Biochemist: The target is a TetR family transcriptional regulator from Pseudomonadota.

Target sequence: MTVALIERETAQLLADVERAGQGQTSHGRILDMVRASVAHQMRRPVLARLIDFEEKRLPLGDRDQRVADTIHAQLTGALQLSDAPRLADRELAAYDLLAIVHGMVDAAGERGELDAAALERRVMLAVAGYLNGASSA

Starting minibinder: SLMDLVRDLVETMVKIPKFARYYRHVKAEDFNLYTTEELLEILSIEEKRFEEALEENPGDKNIERALELVRRAMEVLRAQ

Computed backbone of the complex, before any changes:
Amino acid sequence: MTVALIERETAQLLADVERAGQGQTSHGRILDMVRASVAHQMRRPVLARLIDFEEKRLPLGDRDQRVADTIHAQLTGALQLSDAPRLADRELAAYDLLAIVHGMVDAAGERGELDAAALERRVMLAVAGYLNGASSA
Amino acid sequence: SLMDLVRDLVETMVKIPKFARYYRHVKAEDFNLYTTEELLEILSIEEKRFEEALEENPGDKNIERALELVRRAMEVLRAQ
């Protein structure tokens, strides 16, 4: 059974991701989504560890799907903007970026990293590398 | 005190491989970031997971210790 605390944290993350989707550029939207993910991982560490434990041990029912669907939709929208690279499969790229961001942020949390800005930079480096490599231009 | 119980809890959890991966960098002071109600919610989830882990590993002394500590911490919180 999902605890009200986990649902409140999930709602805050989704609200921050939706707010990022109002940005004017692909890069800006992606950066703001990464910042939201890092902030939610680092500001409340006991809760972040608990959520990661629940995610790895048992599915959180529709929570995992709601989070993934929301982030994927926002990434897909960001990749449609004019500063985005030309991609053969924008929807698949959005899934790959979601996996990259989620994996790096979770692993950093497991290592106990405290420097949010440094993590943001490393995640954006990986995102940029993926997009440059996947770009047809 | 509550902080002593939480410190012992975190130290015990890192001795249980299932939990160590997720909790080895959590400090007892991190629990100060939460209200009493929030802590009770967190600890009750951990208690259920310790109970499940003990069913899978009957007699594990570290899991038994973690269960004792989390239950005592919740008792302290409920008395406030």

Structural biologist: Every structure and effect on binding here is computed, a judgment from the modelled interface rather than a measurement.

Biochemist: The binder's Tyr22, in helix 2, rests against the target's Asp52, Phe53 and Lys56. Would Y22D disrupt binding?

Structural biologist: Yes, predicted binding suffers, and the mutant cannot be placed reliably on the target. Aspartate removes the ring and brings negative charge near Asp52, either of which could be responsible.

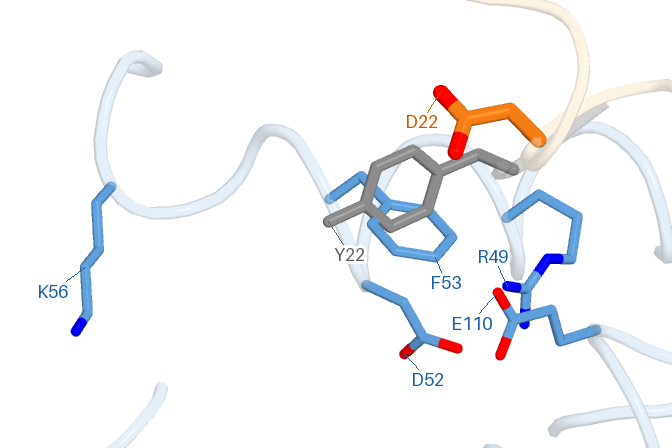
Y22D near target Asp52, Phe53 and Lys56, with the old side chain gray, the new one orange and target residues blue. Only one of the repeated predictions is pictured each time, with dashes for its possible hydrogen bonds; only those that persist from model to model count as bonds in the text.

Biochemist: Y22F keeps the ring that meets those residues. Is binding increased, decreased or unchanged?

Structural biologist: Decreased, in the prediction, again with an uncertain placement. Only a hydroxyl is gone, and the parent's contacts don't explain why that matters.

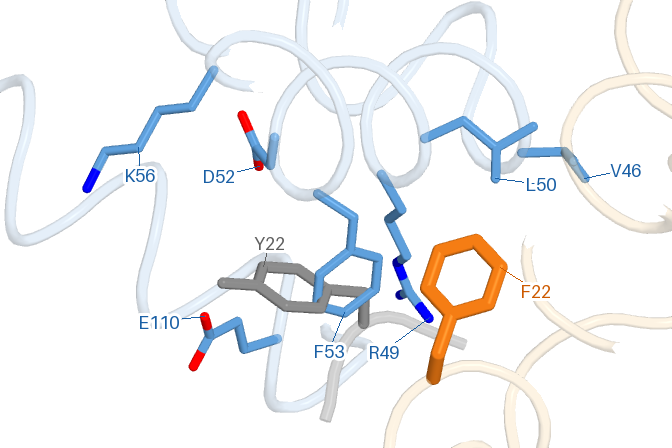
Y22F with target Arg49, Asp52, Phe53 and Lys56.

Biochemist: Binder Glu41, in helix 4, touches target Val3 and forms a salt bridge with Arg8. Does E41S help or hurt?

Structural biologist: It is predicted to hurt, and no trustworthy arrangement emerges. Serine is short and neutral, so it probably cannot replace either interaction.

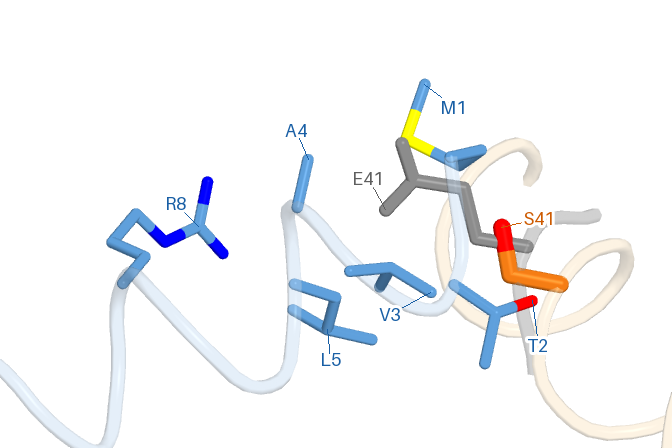
E41S with target Val3, Leu5 and Arg8.

Biochemist: A turn away, binder Glu38 lies against target Leu5 and pairs with Arg44. Would E38H disrupt binding?

Structural biologist: Yes, the modelled binding weakens and the binder's position becomes doubtful. A mostly neutral histidine is likely a poor replacement for an acid beside arginine.

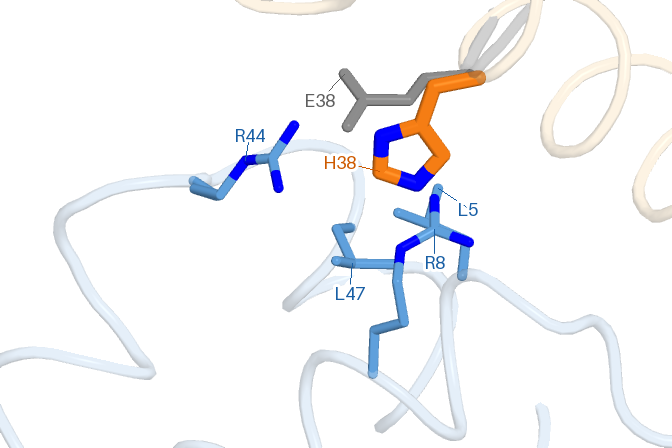
E38H, laid onto the parent's pose, with target Leu5, Arg8 and Arg44.

Biochemist: Y34Q/E38N changes that glutamate along with the binder's loop residue Tyr34, which contacts target Arg44, Val46 and Leu47 and hydrogen-bonds to their backbone. How would you classify its effect?

Structural biologist: As a predicted decrease, with no dependable geometry. A ring and a charge disappear together, so I can't divide the blame.

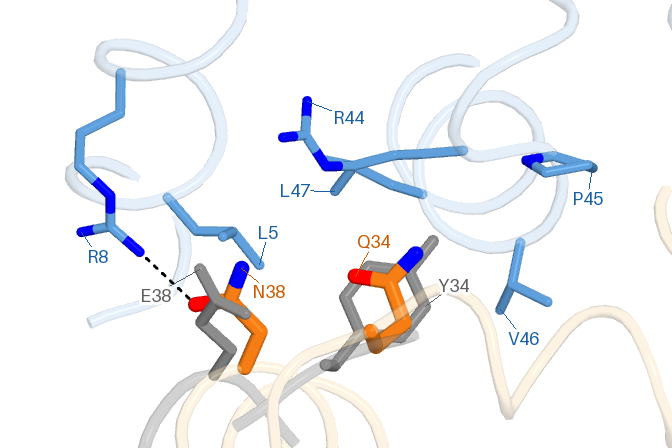
Y34Q/E38N with target Leu5, Arg44, Val46 and Leu47.

Biochemist: R21H/E38W replaces Glu38 again, plus binder Arg21 in helix 2, which forms a salt bridge with target Glu110. Help or hurt?

Structural biologist: It is expected to hurt, and how the chains meet is unclear. Losing charge pairs at both positions is a plausible cause, though tryptophan's bulk could also matter.

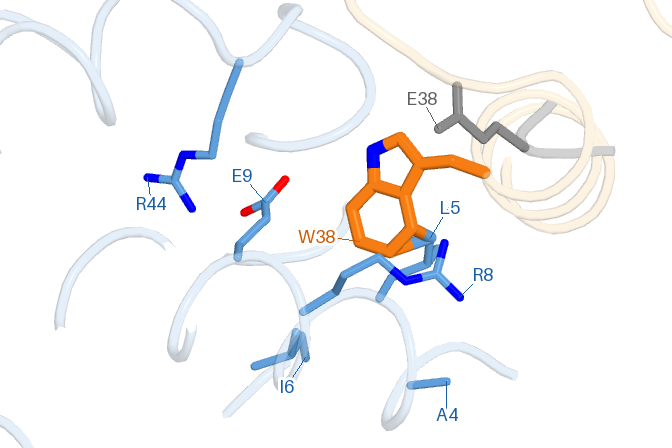
The E38W substitution with target Leu5, Arg8 and Arg44.

Biochemist: Binder Phe31, in helix 3, touches target Val46, and binder Glu52, in helix 4, pairs with target Arg57. Would F31A/E52K disrupt binding?

Structural biologist: Yes, computed binding drops, without a convincing placement. Alanine gives up nonpolar surface and lysine may repel Arg57, but their effects aren't separated.

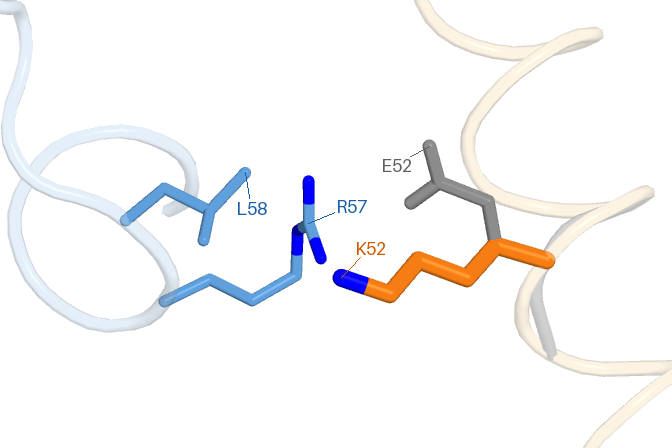
The E52K substitution, laid onto the parent's pose, with target Arg57 and Leu58.

Biochemist: Binder Glu46, in helix 4, only grazes target Leu50. With E46F, does binding rise, fall or hold?

Structural biologist: It rises sharply in the prediction, and this mutant becomes the parent. Phe46 settles against Leu50, and binder Tyr23 now reaches that leucine too. A nonpolar ring presumably suits this greasy surface much better than a carboxylate, which prefers water.

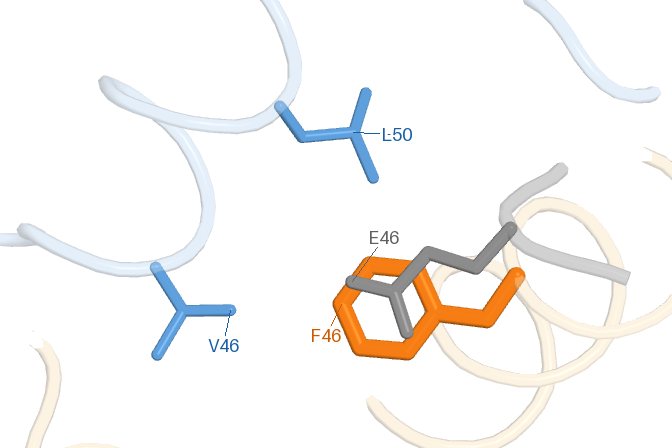
E46F with target Val46 and Leu50.

Biochemist: The binder's loop residue Arg24 just brushes target Glu110. Does R24K help or hurt?

Structural biologist: Neither, as modelled, so the parent stays. Lysine keeps the charge and is similarly peripheral. Binder Phe46 loses its contact with target Leu50 without apparent cost, a warning against leaning too hard on any single modelled contact.

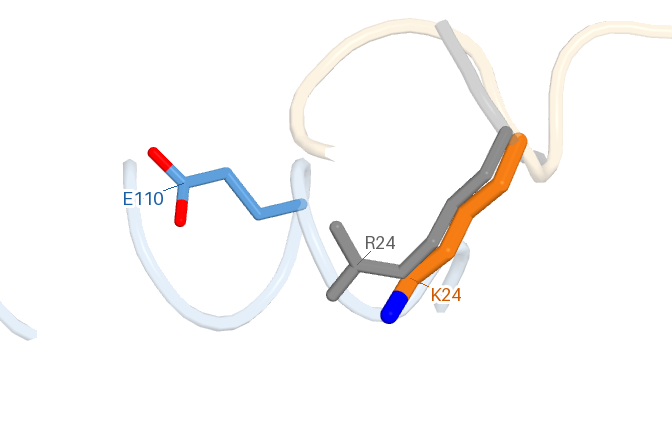
R24K with target Glu110.

Biochemist: In the parent, binder Phe46 still sits against target Leu50. Would F46A disrupt binding?

Structural biologist: Yes, the predicted loss is large. Ala46 has no lasting contact with the target, and binder Tyr23 also leaves Leu50. That suggests the benefit of E46F comes from adding a large nonpolar side chain, beyond merely removing a charge.

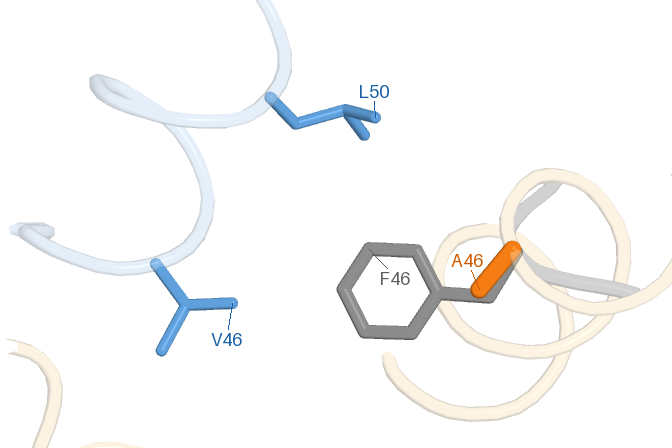
F46A with target Val46 and Leu50.

Biochemist: Y34F removes the hydroxyl from the binder tyrosine that hydrogen-bonds to the backbone of target Arg44, Val46 and Leu47. Increased, decreased or unchanged?

Structural biologist: Predicted binding is increased, and Y34F is carried forward. The hydrogen bonds go, but the ring keeps those neighbours and adds target Leu5. Binder Arg24 gains a hydrogen bond to the target's Glu110 backbone, while binder Leu33 meets target Arg44 and binder Glu38 pairs with target Arg8. Perhaps the hydroxyl's bonds don't repay the cost of taking it out of water.

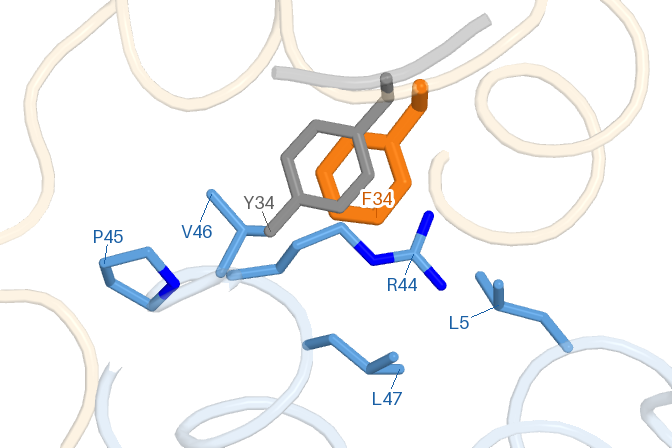
Y34F with target Leu5, Arg44, Val46 and Leu47.

Biochemist: Binder Tyr22 now touches target Asp52 and Phe53, and binder Phe34 lies among target Leu5, Arg44, Val46 and Leu47. Does Y22F/F34Y help or hurt?

Structural biologist: It hurts, by the prediction. Phe22 keeps its neighbours and adds target Lys56. Tyr34 recovers its backbone hydrogen bonds, but the new contacts of binder Leu33 and Glu38 vanish. I suspect position 34, given the previous mutant, though this pair alone can't settle it.

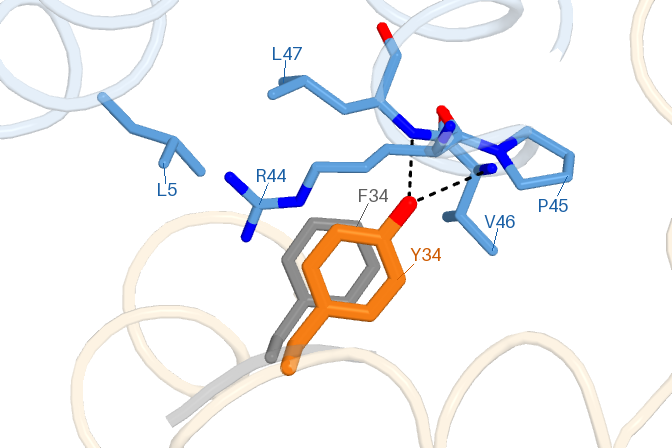
The F34Y substitution with target Leu5, Arg44, Val46 and Leu47.

Biochemist: In the parent, binder Glu41 hydrogen-bonds to the target's Ala4 backbone. Binder Arg49, also in helix 4, touches target Phe53 and Arg57 and pairs with Glu54. Would E41F/R49N disrupt binding?

Structural biologist: Yes, severely, according to the computation. Phe41 lies against target Val3, Leu5 and Ile6, while Asn49 keeps Phe53 and hydrogen-bonds to Glu54 and Arg57. Binder Ile45 loses target Val3, and binder Arg24 loses its backbone bond. The ring may sit badly where an acid served, but either substitution could be at fault.

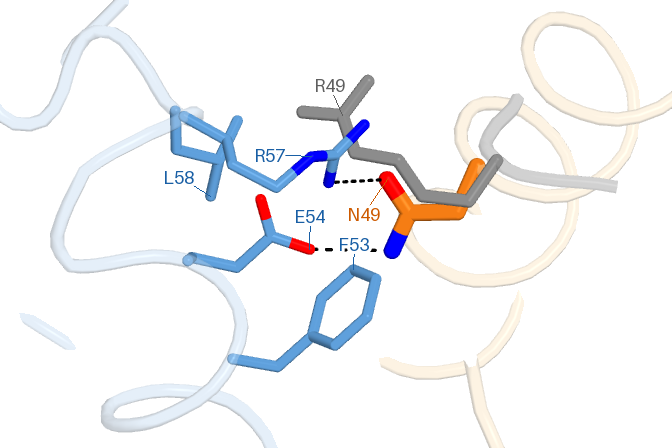
The R49N substitution with target Phe53, Glu54 and Arg57.

Biochemist: The binder's loop residue His25 lies against target Arg111 and Gly112. How do you classify H25N?

Structural biologist: Predicted binding is essentially unchanged, so His25 stays. Asparagine keeps those contacts and adds hydrogen bonds to the backbone of target Glu110 and Arg111. They may simply replace bonds to water, for little net gain.

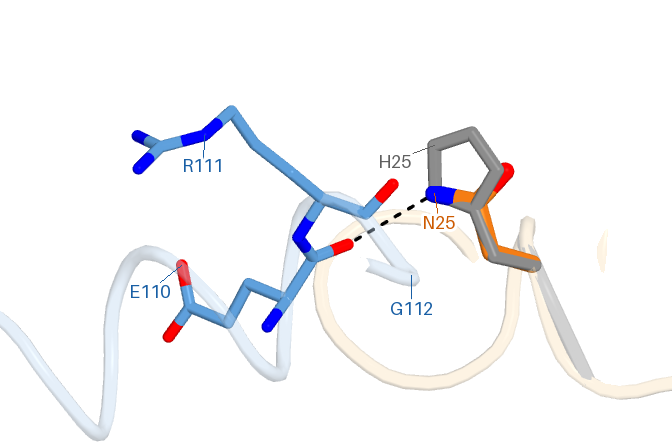
H25N with target Glu110, Arg111 and Gly112.

Biochemist: What about Y22F alone in this parent, where the binder's tyrosine touches target Asp52 and Phe53? Help or hurt?

Structural biologist: Neither, in the prediction, and we keep Tyr22. Phe22 holds both contacts and gains a backbone hydrogen bond with target Arg49, while binder Arg21 pairs with target Glu110. The same substitution sets back the starting design, so perhaps a better anchored interface tolerates more. It also points to F34Y as the liability in Y22F/F34Y.

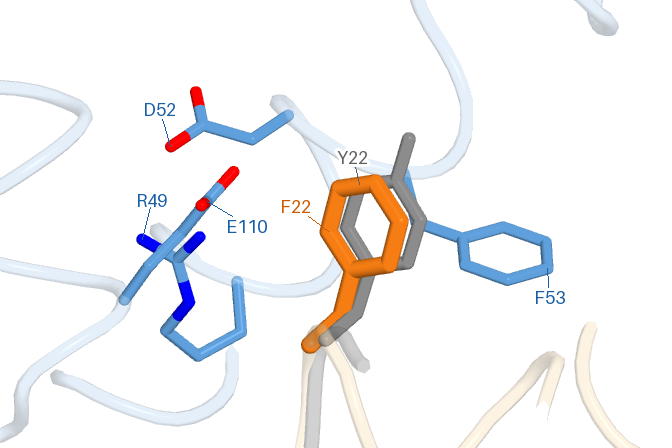
Y22F with target Arg49, Asp52, Phe53 and Glu110.

Biochemist: Binder Ile42, in helix 4, contacts target Leu5 and Val46. Would I42Y disrupt binding?

Structural biologist: Yes, binding is expected to weaken. Tyr42 adds target Leu50 and a hydrogen bond to the Val46 backbone, but binder Tyr23 loses target Leu50 and Phe53, and binder Arg24 loses its backbone bond. Tyrosine may be too bulky or polar here, though the contacts don't establish that.

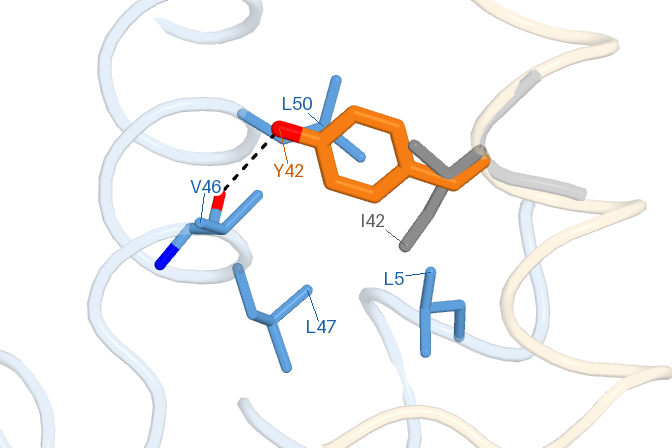
I42Y with target Leu5, Val46, Leu47 and Leu50.

Biochemist: I42L/R49N changes that isoleucine together with binder Arg49, the neighbour of target Phe53, Glu54 and Arg57. Increased, decreased or unchanged?

Structural biologist: Increased, as predicted binding goes, and this becomes the parent. Leu42 spans target Leu5, Val46 and Leu50, and Asn49 touches Phe53 and hydrogen-bonds to Glu54. Leucine may fit the nonpolar patch better, and asparagine removes a positive charge near Arg57, but neither can be credited alone. Binder Tyr23 loses the same contacts as with I42Y, so they seem dispensable. R49N is tolerable here, which casts suspicion on E41F in the earlier pair.

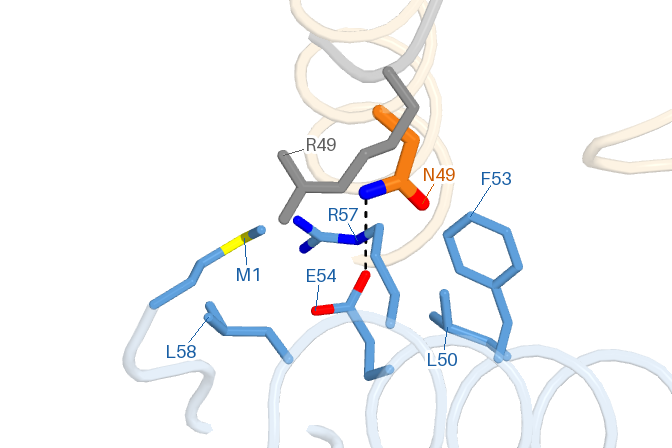
The R49N substitution with target Phe53, Glu54 and Arg57.

Biochemist: Binder Phe34 now rests against target Arg44, Val46 and Leu47. Does F34Y alone help or hurt?

Structural biologist: It is predicted to hurt, so phenylalanine stays. The tyrosine's backbone hydrogen bonds return, but binder Arg24, Val26 and Leu33 lose their respective contacts with target Glu110, Val46 and Arg44. Satisfying the hydroxyl may hold the binder in a position that suits the rest of the interface less well.

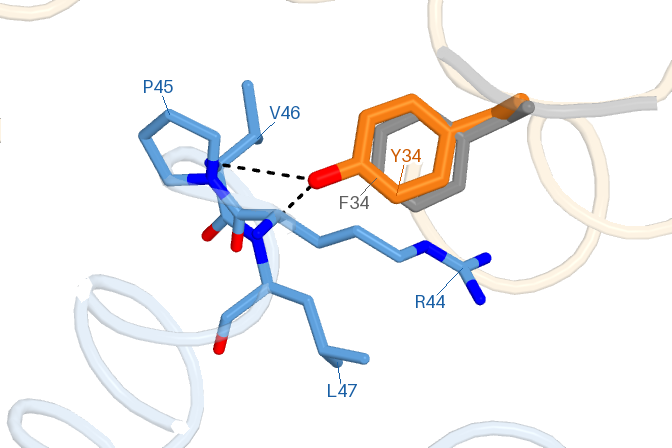
F34Y with target Arg44, Pro45, Val46 and Leu47.

Biochemist: Which design comes out best overall?

Structural biologist: The one carrying Y34F/I42L/E46F/R49N. Its predicted binding is far better than the starting design's, and its interface is modelled with confidence.

Final sequence: SLMDLVRDLVETMVKIPKFARYYRHVKAEDFNLFTTEELLELLSIFEKNFEEALEENPGDKNIERALELVRRAMEVLRAQ

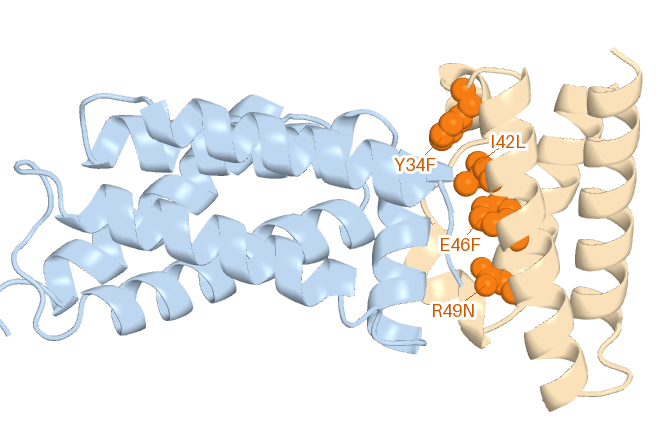
The final complex, with the target pale blue, the binder pale orange and side chains that differ from the start as orange spheres.

Biochemist: So what does this target want from a binder?

Structural biologist: The predictions favor nonpolar side chains over the target's Leu5, Val46, Leu47 and Leu50. On the binder, that means a large one such as phenylalanine at 46, phenylalanine over tyrosine at 34, and an aliphatic residue at 42, with Phe31 and Ile45 alongside. Binder position 22 appears to want a ring against target Phe53, with tyrosine the safer choice.

Around that patch, they favor keeping binder Glu38 and Glu41 near target Arg44 and Arg8. Binder Arg21 facing target Glu110, and binder Glu52 facing target Arg57, also look worth keeping, although each is changed only in a double mutant. Asparagine at binder 49 does well in combination with Leu42, and the loop positions 24 and 25 accept conservative changes.

They argue against alanine or glutamate at binder 46, aspartate at 22, tyrosine at 42, and giving up the acids at 38 and 41. Extra hydrogen bonds are no guarantee either: at 25, 34 and 42, they come with unchanged or weaker predicted binding.